The starting design is a nanobody (VHH) of 118 residues, modelled against a largely helical face of the RGS domain of mouse G protein-coupled receptor kinase 3. All structures and binding effects here are computed rather than measured, and may be mistaken.

Target sequence: TFDKIFNQKIGFLLFKDFCLNEIGEAVPQVKFYEEIKEYEKLDNEEDRLRRSRQMYDAYIMRELLSSTHQFSKQAVEHVQSHLSKKQVTATLFQPYIEEICESLRGDIFQKFMESDKFTRFC

Starting design: QLQLVESGGGLVQAGGSLRLSCTASGSFLLIGWFRQGPGKEREFVASILVLLDATYYADSVKGRFTISRDNAKNTLYLQMNSLKSEDTAVYYCAAIGPSDPPLKFNHWGKGTRVTVSS

The predicted pose of the binder on its target:
């Protein structure tokens, strides 16, 4: 159910709106997830290299410096290592997708399913 | 185990300059400087990520402070120019260790005091 709703455009947009506008939670995670999906659509390495560094600075480094989120060491080291070697494939941020989804699948998604926004949609 | 030792603090007049040093005794993922002014919460100042050859600065210090590193000495520097009274604080060297969960700044020096007089 999480995966089915999250993989559909309208389901994700409702969830994003809930997080941003109703509870004010998981805002960086939802925004980062969205940016990763756009990154995966890039079709050349020059754009991937430029964009991946911008995303790293905006989402990963900012969180490390603020200590507001916990990223797994595995995910951070994966991206840092590939960036240092300029190995910027479309799946560069896959470990972050996995961690973001795992984080959202629990309490926040349950709150969404109990919300007026989800209930009225269904 | 990672140890961080700061030096270089002192009293300086507004508009002056000071250079802080931090010697690290081991490996780290990220290293940088934080500061805590009187009655304030600790705040980020600057950091360097050697793996990507990248530096990061708080907006309040951009253009005035420069972070650098001497790889051979495993020493981090903070060159502070055009100092203002609001830069008065205890400056801490801090690092994210390679093995410590959660991934946060969990290694801290004892700090070095910087006082900027008018």
């Amino acid at each position: 159910t999480f995966d089915k709703i999250f993989n559909q455009k309208i389901g994700f947009l409702l969830f994003k709106d809930f997080c941003l506008n109703e509870i004010g939670e998981a805002v960086p995670q939802v925004k980062f997830y969205e940016e990763i999906k756009e990154y995966e659509k890039l079709d050349n390495e020059e754009d991937r290299l430029r964009r991946s560094r911008q995303m790293y600075d905006a989402y990963i480094m900012r969180e490390l410096l603020s200590s507001t989120h916990q990223f797994s060491k595995q995910a951070v080291e994966h991206v840092q290592s590939h960036l240092s070697k300029k190995q910027v494939t479309a799946t560069l941020f896959q470990p972050y997708i996995e961690e973001i989804c795992e984080s959202l699948r629990g309490d926040i998604f349950q709150k969404f399913m109990e919300s007026d926004k989800f209930t009225r949609f269904c | 185990q990672l140890q961080l030792v700061e030096s270089g603090g002192g009293l300086v007049q507004a508009g002056g300059s000071l250079r802080l040093s931090c010697t690290a005794s081991g490996s780290f993922l990220l290293i940088g400087w934080f500061r805590q002014g009187p009655g304030k919460e600790r705040e980020f100042v600057a950091s360097i990520l050697v793996l990507l050859d990248a530096t990061y600065y708080a907006d309040s210090v951009k253009g005035r402070f420069t972070i650098s590193r001497d790889n051979a000495k495993n020493t981090l520097y903070l060159q502070m120019n055009s100092l203002k009274s609001e830069d008065t604080a205890v400056y801490y060297c801090a690092a994210i260790g390679p093995s410590d969960p959660p991934l946060k700044f969990n290694h801290w020096g004892k700090g070095t005091r910087v006082t900027v007089s008018s």

Numbering is sequential along each chain and follows no antibody scheme. Binder L30, F44, I96 and F105 cover a nonpolar patch formed by target M61, L64 and L65. Binder Y56 lies against the same patch and hydrogen-bonds to target D57. On one side, binder L49, L51 and L52 together meet target Y56, Q80, L83 and S84. On the other, binder P98 forms a backbone hydrogen bond with target K73, while binder P102 and L103 sit along the stretch from target Q70 to V76.

## Variant 1: L103E

Binder L103, which rests against target L64, K73 and V76, becomes glutamate. Predicted binding after L103E deteriorates sharply, and the starting design remains the current lead. No reliable bound arrangement emerges. Placing a carboxylate against nonpolar side chains probably costs more than any attraction to target K73 repays.

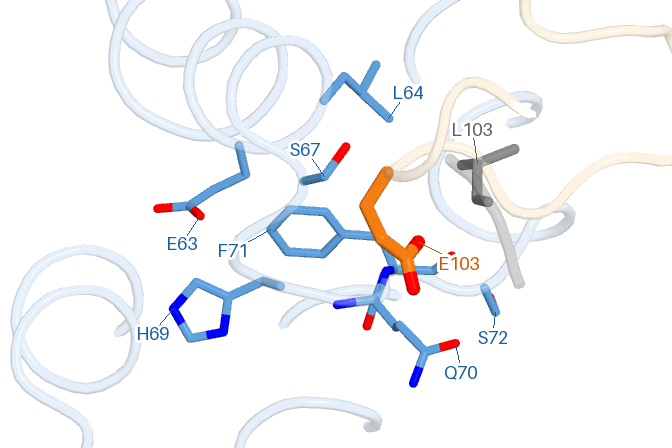
L103E overlaid on the starting pose near target L64, H69 and F71, with the old side chain gray, the new one orange and target residues blue. These views use one predicted model apiece and draw its polar contacts as dashes; the description keeps to bonds found in a majority of the models.

## Variant 2: L52Y and Y56F

Binder L52 touches target Y56, L83 and S84, while binder Y56 bonds to target D57 and covers M61 and L65. The L52Y/Y56F variant is predicted to lose much of its affinity and is set aside. Its position on the target is uncertain. Tyrosine may crowd the space that leucine fills, and phenylalanine lacks the hydrogen-bonding hydroxyl; either could be responsible.

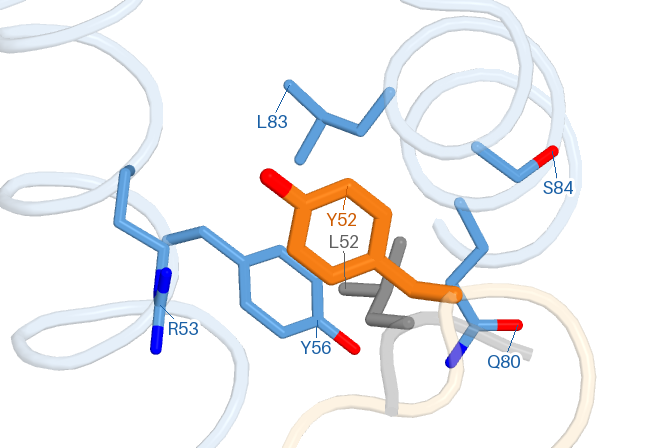
L52Y beside target R53, Y56, L83 and S84.

## Variant 3: S47M and P102Q

Binder S47 grazes target L65, and binder P102 lies against target Q70. Where S47M and P102Q are made, computed affinity falls steeply, so neither is kept. The new contacts cannot be assigned. Methionine may need more room than serine leaves, or losing proline may loosen the binder loop.

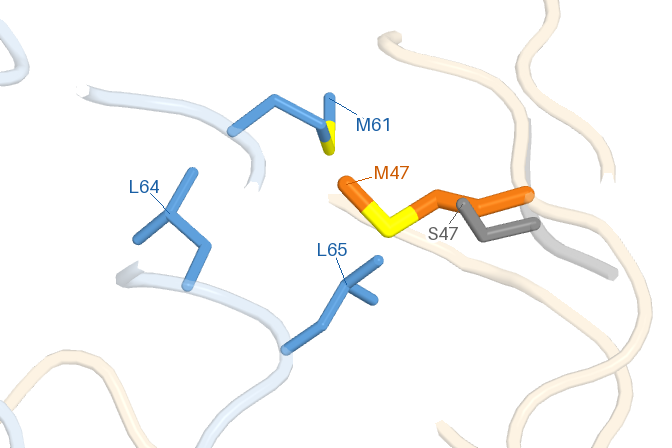
S47M near target M61, L64 and L65.

## Variant 4: L52Q and Y56I

These changes replace the binder leucine that meets target Y56, L83 and S84 and the binder tyrosine that bonds to target D57. With L52Q and Y56I, the binder is expected to bind far more weakly than the current lead, which stands. No dependable complex is obtained. Plausible costs are a polar amide in a leucine site and the loss of both ring and hydroxyl at binder position 56.

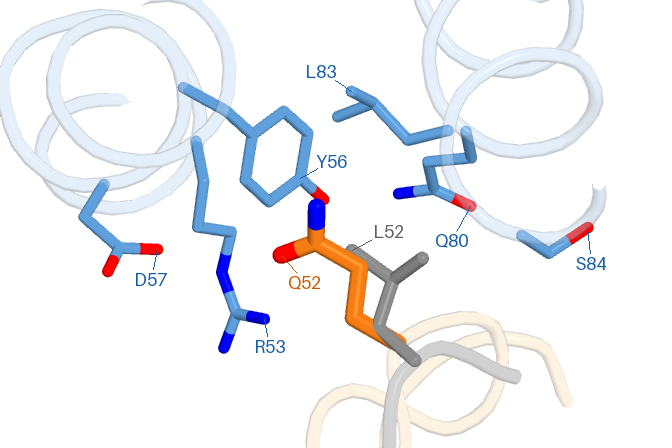
L52Q superimposed on the starting pose, with target Y56, L83 and S84.

## Variant 5: L52I

Binder L52, seated against target Y56, L83 and S84, is exchanged for its isomer. L52I is strongly unfavorable for predicted binding and is dropped. The variant cannot be placed with confidence. Because size and nonpolar character are preserved, shape is the likely issue: isoleucine branches closer to the backbone and may not fit the space that leucine occupies.

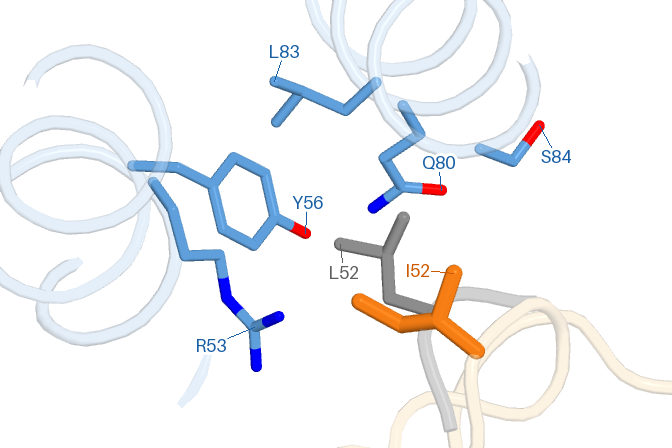
L52I laid onto the starting pose among target R53, Y56, L83 and S84.

## Variant 6: P98T and L103P

Binder P98 makes a backbone hydrogen bond with target K73, and binder L103 contacts target L64, K73 and V76. Modelled binding after P98T and L103P improves, and this variant becomes the current lead.

Binder T98 retains the backbone bond. Binder P103 still meets target L64 and K73, and now touches F71 and S72 in place of V76. Moving a proline from one point in the loop to another may favor a conformation that follows the target surface, although neither change can be credited alone.

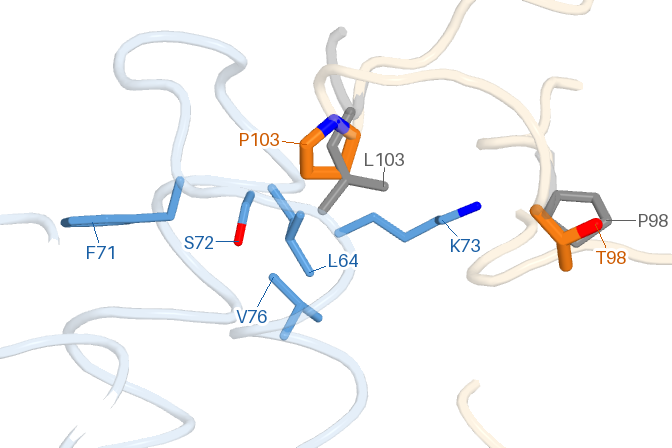
L103P and P98T with target L64, F71, S72, K73 and V76.

## Variant 7: L29V and Y56S

In the current lead, binder L29 touches target V76, and binder Y56 engages target D57, M61 and L65. The L29V/Y56S variant suffers a large loss of predicted affinity and is not retained. Its binding mode is unresolved. Serine is probably too short to replace tyrosine's hydrogen bond and packing, though the valine may also contribute.

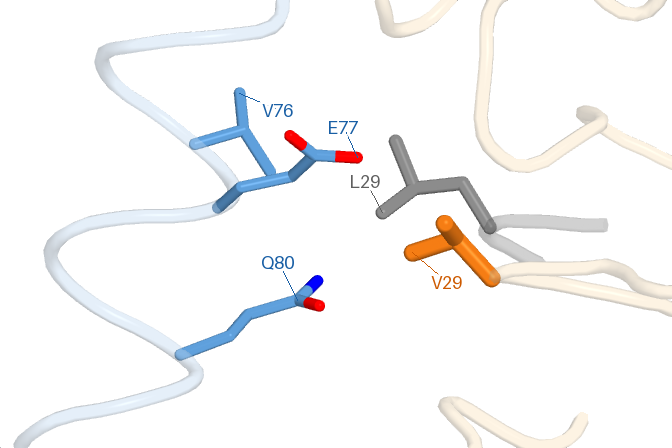
L29V overlaid on the current lead's pose near target V76, E77 and Q80.

## Variant 8: L52E and P101L

Binder L52 contacts target Y56, L83 and S84 and now also forms a backbone hydrogen bond with R53. Binder P101 only brushes target K73. Where L52E and P101L are made, expected affinity drops sharply, leaving the current lead in place. No trustworthy pose results. Glutamate may be poorly accommodated beside target L83 despite the nearby arginine, and removing proline may alter the binder loop.

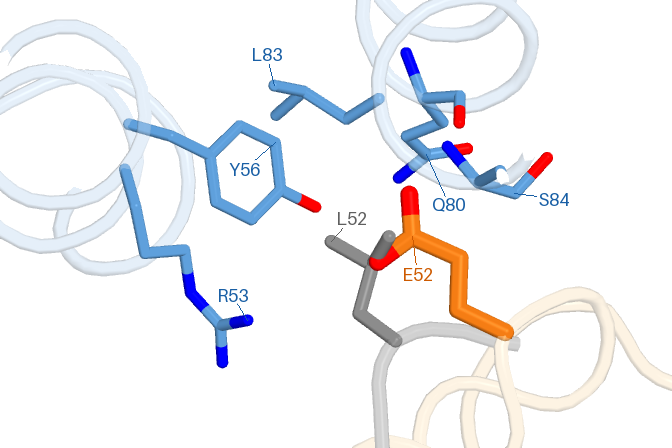
L52E alongside target R53, Y56, L83 and S84.

## Variant 9: L30H and I96N

Binder L30 covers target M61 and L64, and binder I96 shares the L64 contact. With L30H and I96N, the binder is predicted to bind much more weakly than the current lead, and both are discarded. The interface cannot be modelled reliably. Both changes bring polar groups to nonpolar side chains, which would offer little in return for the water those groups shed.

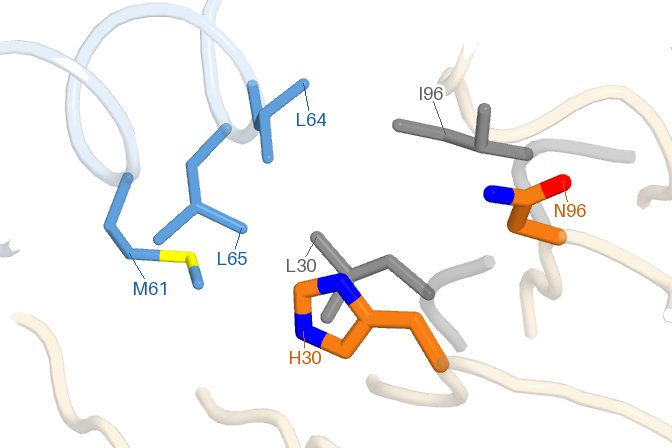
L30H and I96N facing target M61, L64 and L65.

## Variant 10: L29V and L49N

Binder L29 rests on target V76, and binder L49 on target Y56. The L29V/L49N pair is unfavorable for computed binding and is not carried forward.

Binder V29 only skims target Q80, while binder N49 hydrogen-bonds to target Y56 and Q80. Elsewhere, binder L51 loses target S84 and binder I96 loses target L64. The new bonds apparently fail to offset the lost packing, perhaps because they merely replace bonds to water.

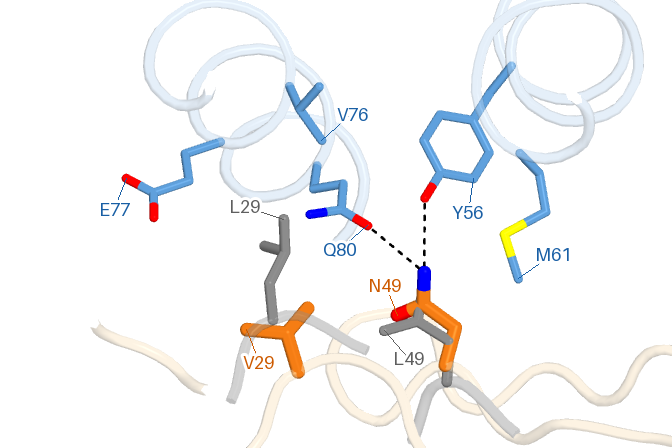
L49N and L29V with target Y56, M61, V76 and Q80.

## Variant 11: L30V and P101V

Binder L30 sits against target M61 and L64, whereas binder P101 has only marginal contact with target K73. Predicted binding after L30V and P101V deteriorates greatly, so the current lead is unchanged. There is no clear bound geometry to inspect. Valine at binder position 30 remains nonpolar but may lack the necessary reach; an effect of the lost proline cannot be excluded.

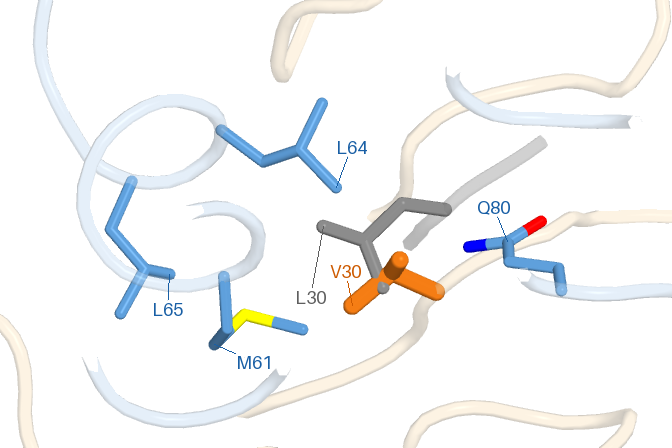
L30V near target M61, L64, L65 and Q80.

## Variant 12: L51I and P102V

Binder L51 lies across target Q80 and S84, and binder P102 meets target Q70. The L51I/P102V variant gains predicted affinity and becomes the current lead, retaining P98T and L103P.

Binder I51 keeps both partners, binder V102 contacts target H69 instead of Q70, and binder D100 gains a backbone hydrogen bond with target K73. A better-seated binder loop could explain the gain, but isoleucine may also fit the target helix more closely.

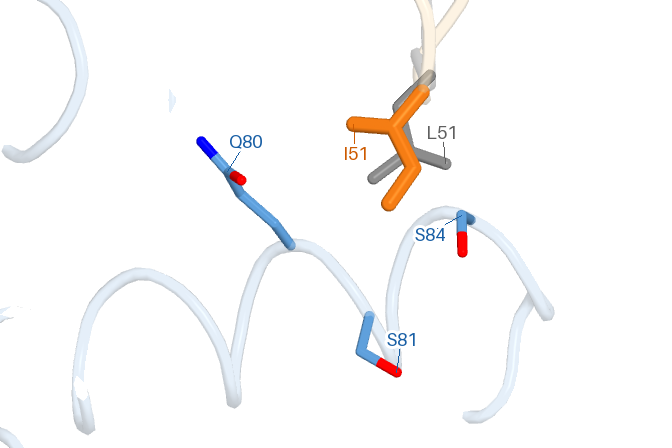
L51I against target Q80, S81 and S84.

## Variant 13: K104S and F105Q

In the current lead, binder K104 leans on target H69 and binder F105 on target L65. Where K104S and F105Q are made, modelled affinity falls markedly, and neither is adopted. The variant has no well-defined placement. Serine lacks lysine's long aliphatic stem, and glutamine is probably a poorer partner for leucine than an aromatic ring, so both contacts may suffer.

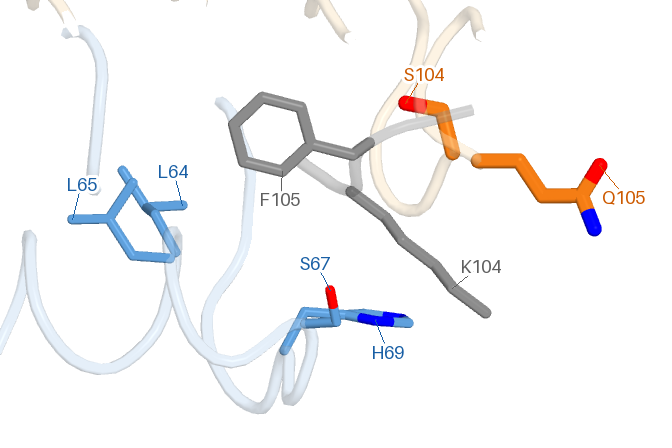
K104S and F105Q superimposed on the current lead's pose beside target L64, L65 and H69.

## Variant 14: S47P and Y56L

Binder S47 lies just within reach of target L65, while binder Y56 bonds to target D57 and covers M61 and L65. With S47P and Y56L, the binder is expected to bind more weakly than the current lead, which is retained.

Binder P47 meets target M61 and L65, and binder L56 touches target M61 and R62 without bonding to D57. Binder L29 gains contact with target E77 and Q80, including a backbone hydrogen bond to the latter. However, binder L30, I51 and L52 lose target L64, Q80 and Y56, respectively. This suggests a shift of the binder that costs more than it recovers.

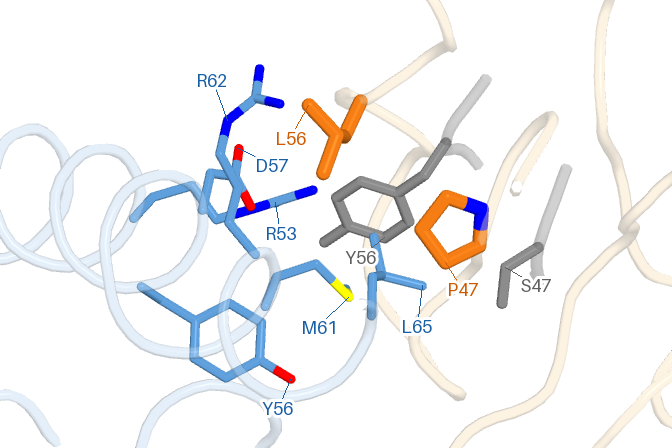
Y56L and S47P with target D57, M61, R62 and L65.

## Variant 15: L30Y and I51T

Binder L30 contacts target M61 and L64, and binder I51 contacts target Q80 and S84. The L30Y/I51T combination is highly unfavorable for predicted binding and is set aside. Its contacts remain undetermined. Tyrosine may be too bulky at binder position 30, while threonine preserves isoleucine's branching but offers less nonpolar surface.

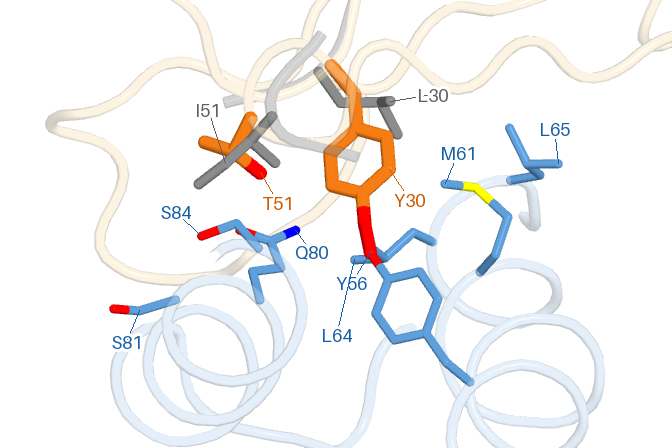
L30Y and I51T near target M61, L64, Q80 and S84.

## Variant 16: I51Y

Binder I51, which spans target Q80 and S84, becomes tyrosine. Computed binding after I51Y deteriorates substantially, and isoleucine stays. Binder Y51 keeps target S84 but loses Q80, while binder L29 picks up target K73 and E77. The two partners of isoleucine are about one helical turn apart, and a compact branched side chain probably fits between them better than a long, rigid ring.

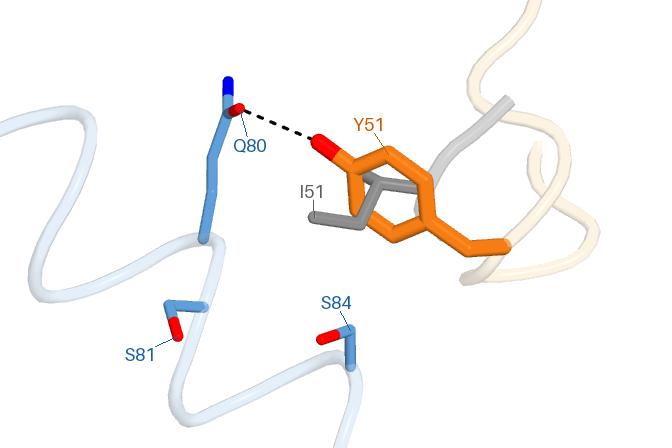
I51Y beside target Q80, S81 and S84.

## Variant 17: Y56F and P103V

Binder Y56 engages target D57, M61 and L65, and binder P103 now contacts target L64, S72, K73 and V76. The Y56F/P103V variant loses a great deal of predicted affinity and is not kept.

Binder F56 still touches target D57 and M61 but lacks the hydrogen bond and the L65 contact. Binder V103 does not reach target S72, and binder L52 and I96 lose target Y56 and L64, respectively. The missing hydroxyl, a less constrained loop or both may be responsible.

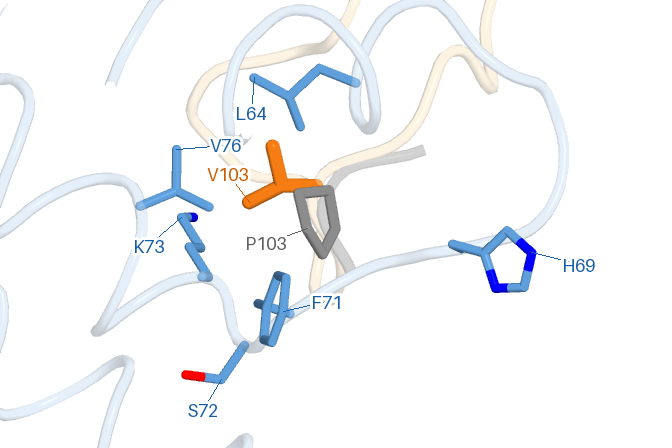
P103V among target L64, S72, K73 and V76.

## Variant 18: L29S

Binder L29 makes only glancing contact with target K73, V76, E77 and Q80 in the current lead. Where L29S is made, predicted affinity climbs, and this variant becomes the current lead.

Binder S29 has no persistent target partner, and binder L52, I96 and K104 lose target Y56, L64 and H69, respectively. The contacts therefore do not explain the gain. One possibility is that a small polar residue suits this mostly polar rim better than a loosely seated leucine.

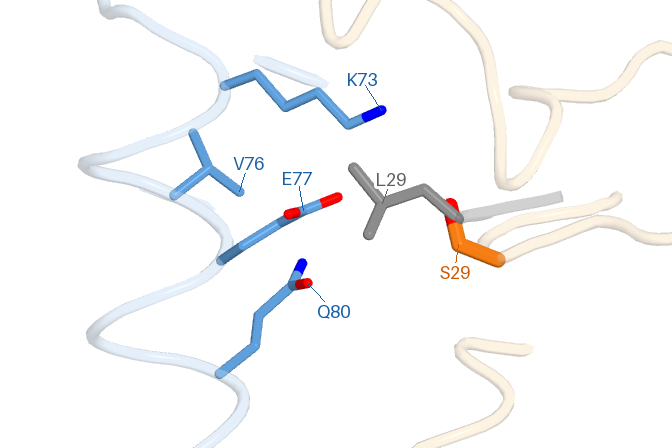
L29S near target K73, V76, E77 and Q80.

## Variant 19: I51H and D100A

Binder I51 rests on target Q80 and S84, and binder D100 forms a backbone hydrogen bond with target K73. With I51H and D100A, the binder is predicted to bind far more weakly than the current lead, and neither is retained. No convincing complex emerges. Histidine may fit poorly, as tyrosine appears to at this position. Alanine could preserve a backbone bond, but it removes a negative charge near the target lysine.

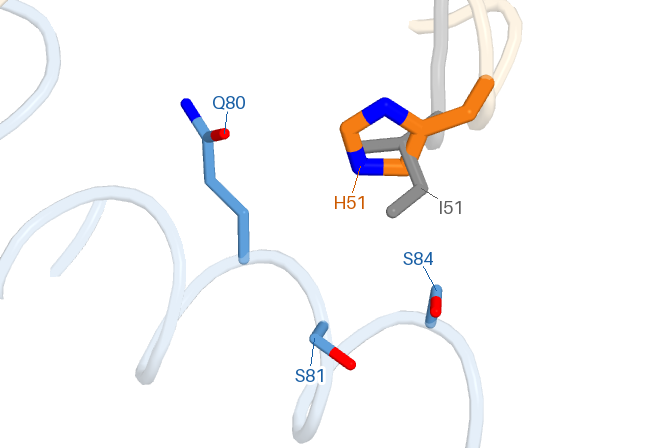
I51H laid onto the current lead's pose with target Q80, S81 and S84.

## The resulting design and the target's preferences

The best design overall is variant 18, which carries L29S, L51I, P98T, P102V and L103P. Its predicted binding is far better than that of the starting design, and its interface is modelled with confidence.

Final sequence: QLQLVESGGGLVQAGGSLRLSCTASGSFSLIGWFRQGPGKEREFVASILVILDATYYADSVKGRFTISRDNAKNTLYLQMNSLKSEDTAVYYCAAIGTSDPVPKFNHWGKGTRVTVSS

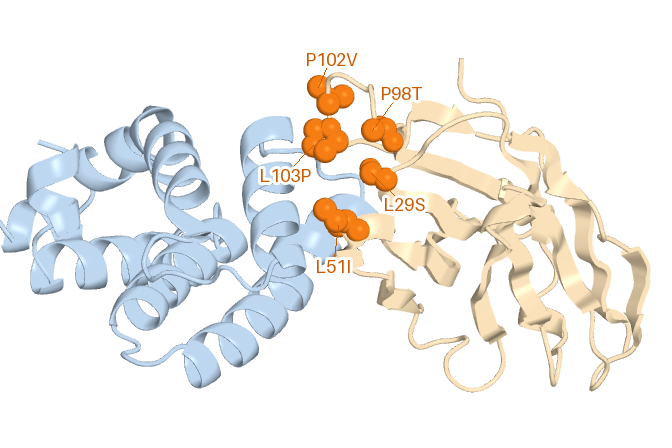
The whole final complex, with the target pale blue, the binder pale orange and side chains that differ from the start shown as orange spheres.

The predictions favor nonpolar cover for target M61, L64 and L65, supplied chiefly by binder L30, F44, L49, P103 and F105. Next to this patch, they favor tyrosine at binder position 56, which in the final complex lies against target M61 and hydrogen-bonds to R53 and D57. Every replacement at binder positions 30, 49, 56, 96 and 105 accompanies weaker predicted binding, though always alongside a second change. Binder F44 is untested.

Near target Q80, L83 and S84, the predictions favor aliphatic side chains of a particular shape: leucine at binder position 52, where even isoleucine fares badly, and isoleucine or the original leucine at position 51. Around target K73, they favor a binder loop carrying T98, V102 and P103, with backbone hydrogen bonds from T98 and D100. At binder position 29, serine is preferred to leucine despite making no steady contact.

On these predictions, the things to avoid are charged or polar replacements at the nonpolar contacts, aromatic rings at binder positions 30, 51 and 52, and exchanges of established packing for new hydrogen bonds. The firmest warnings come from the changes made alone: L103E, L52I and I51Y.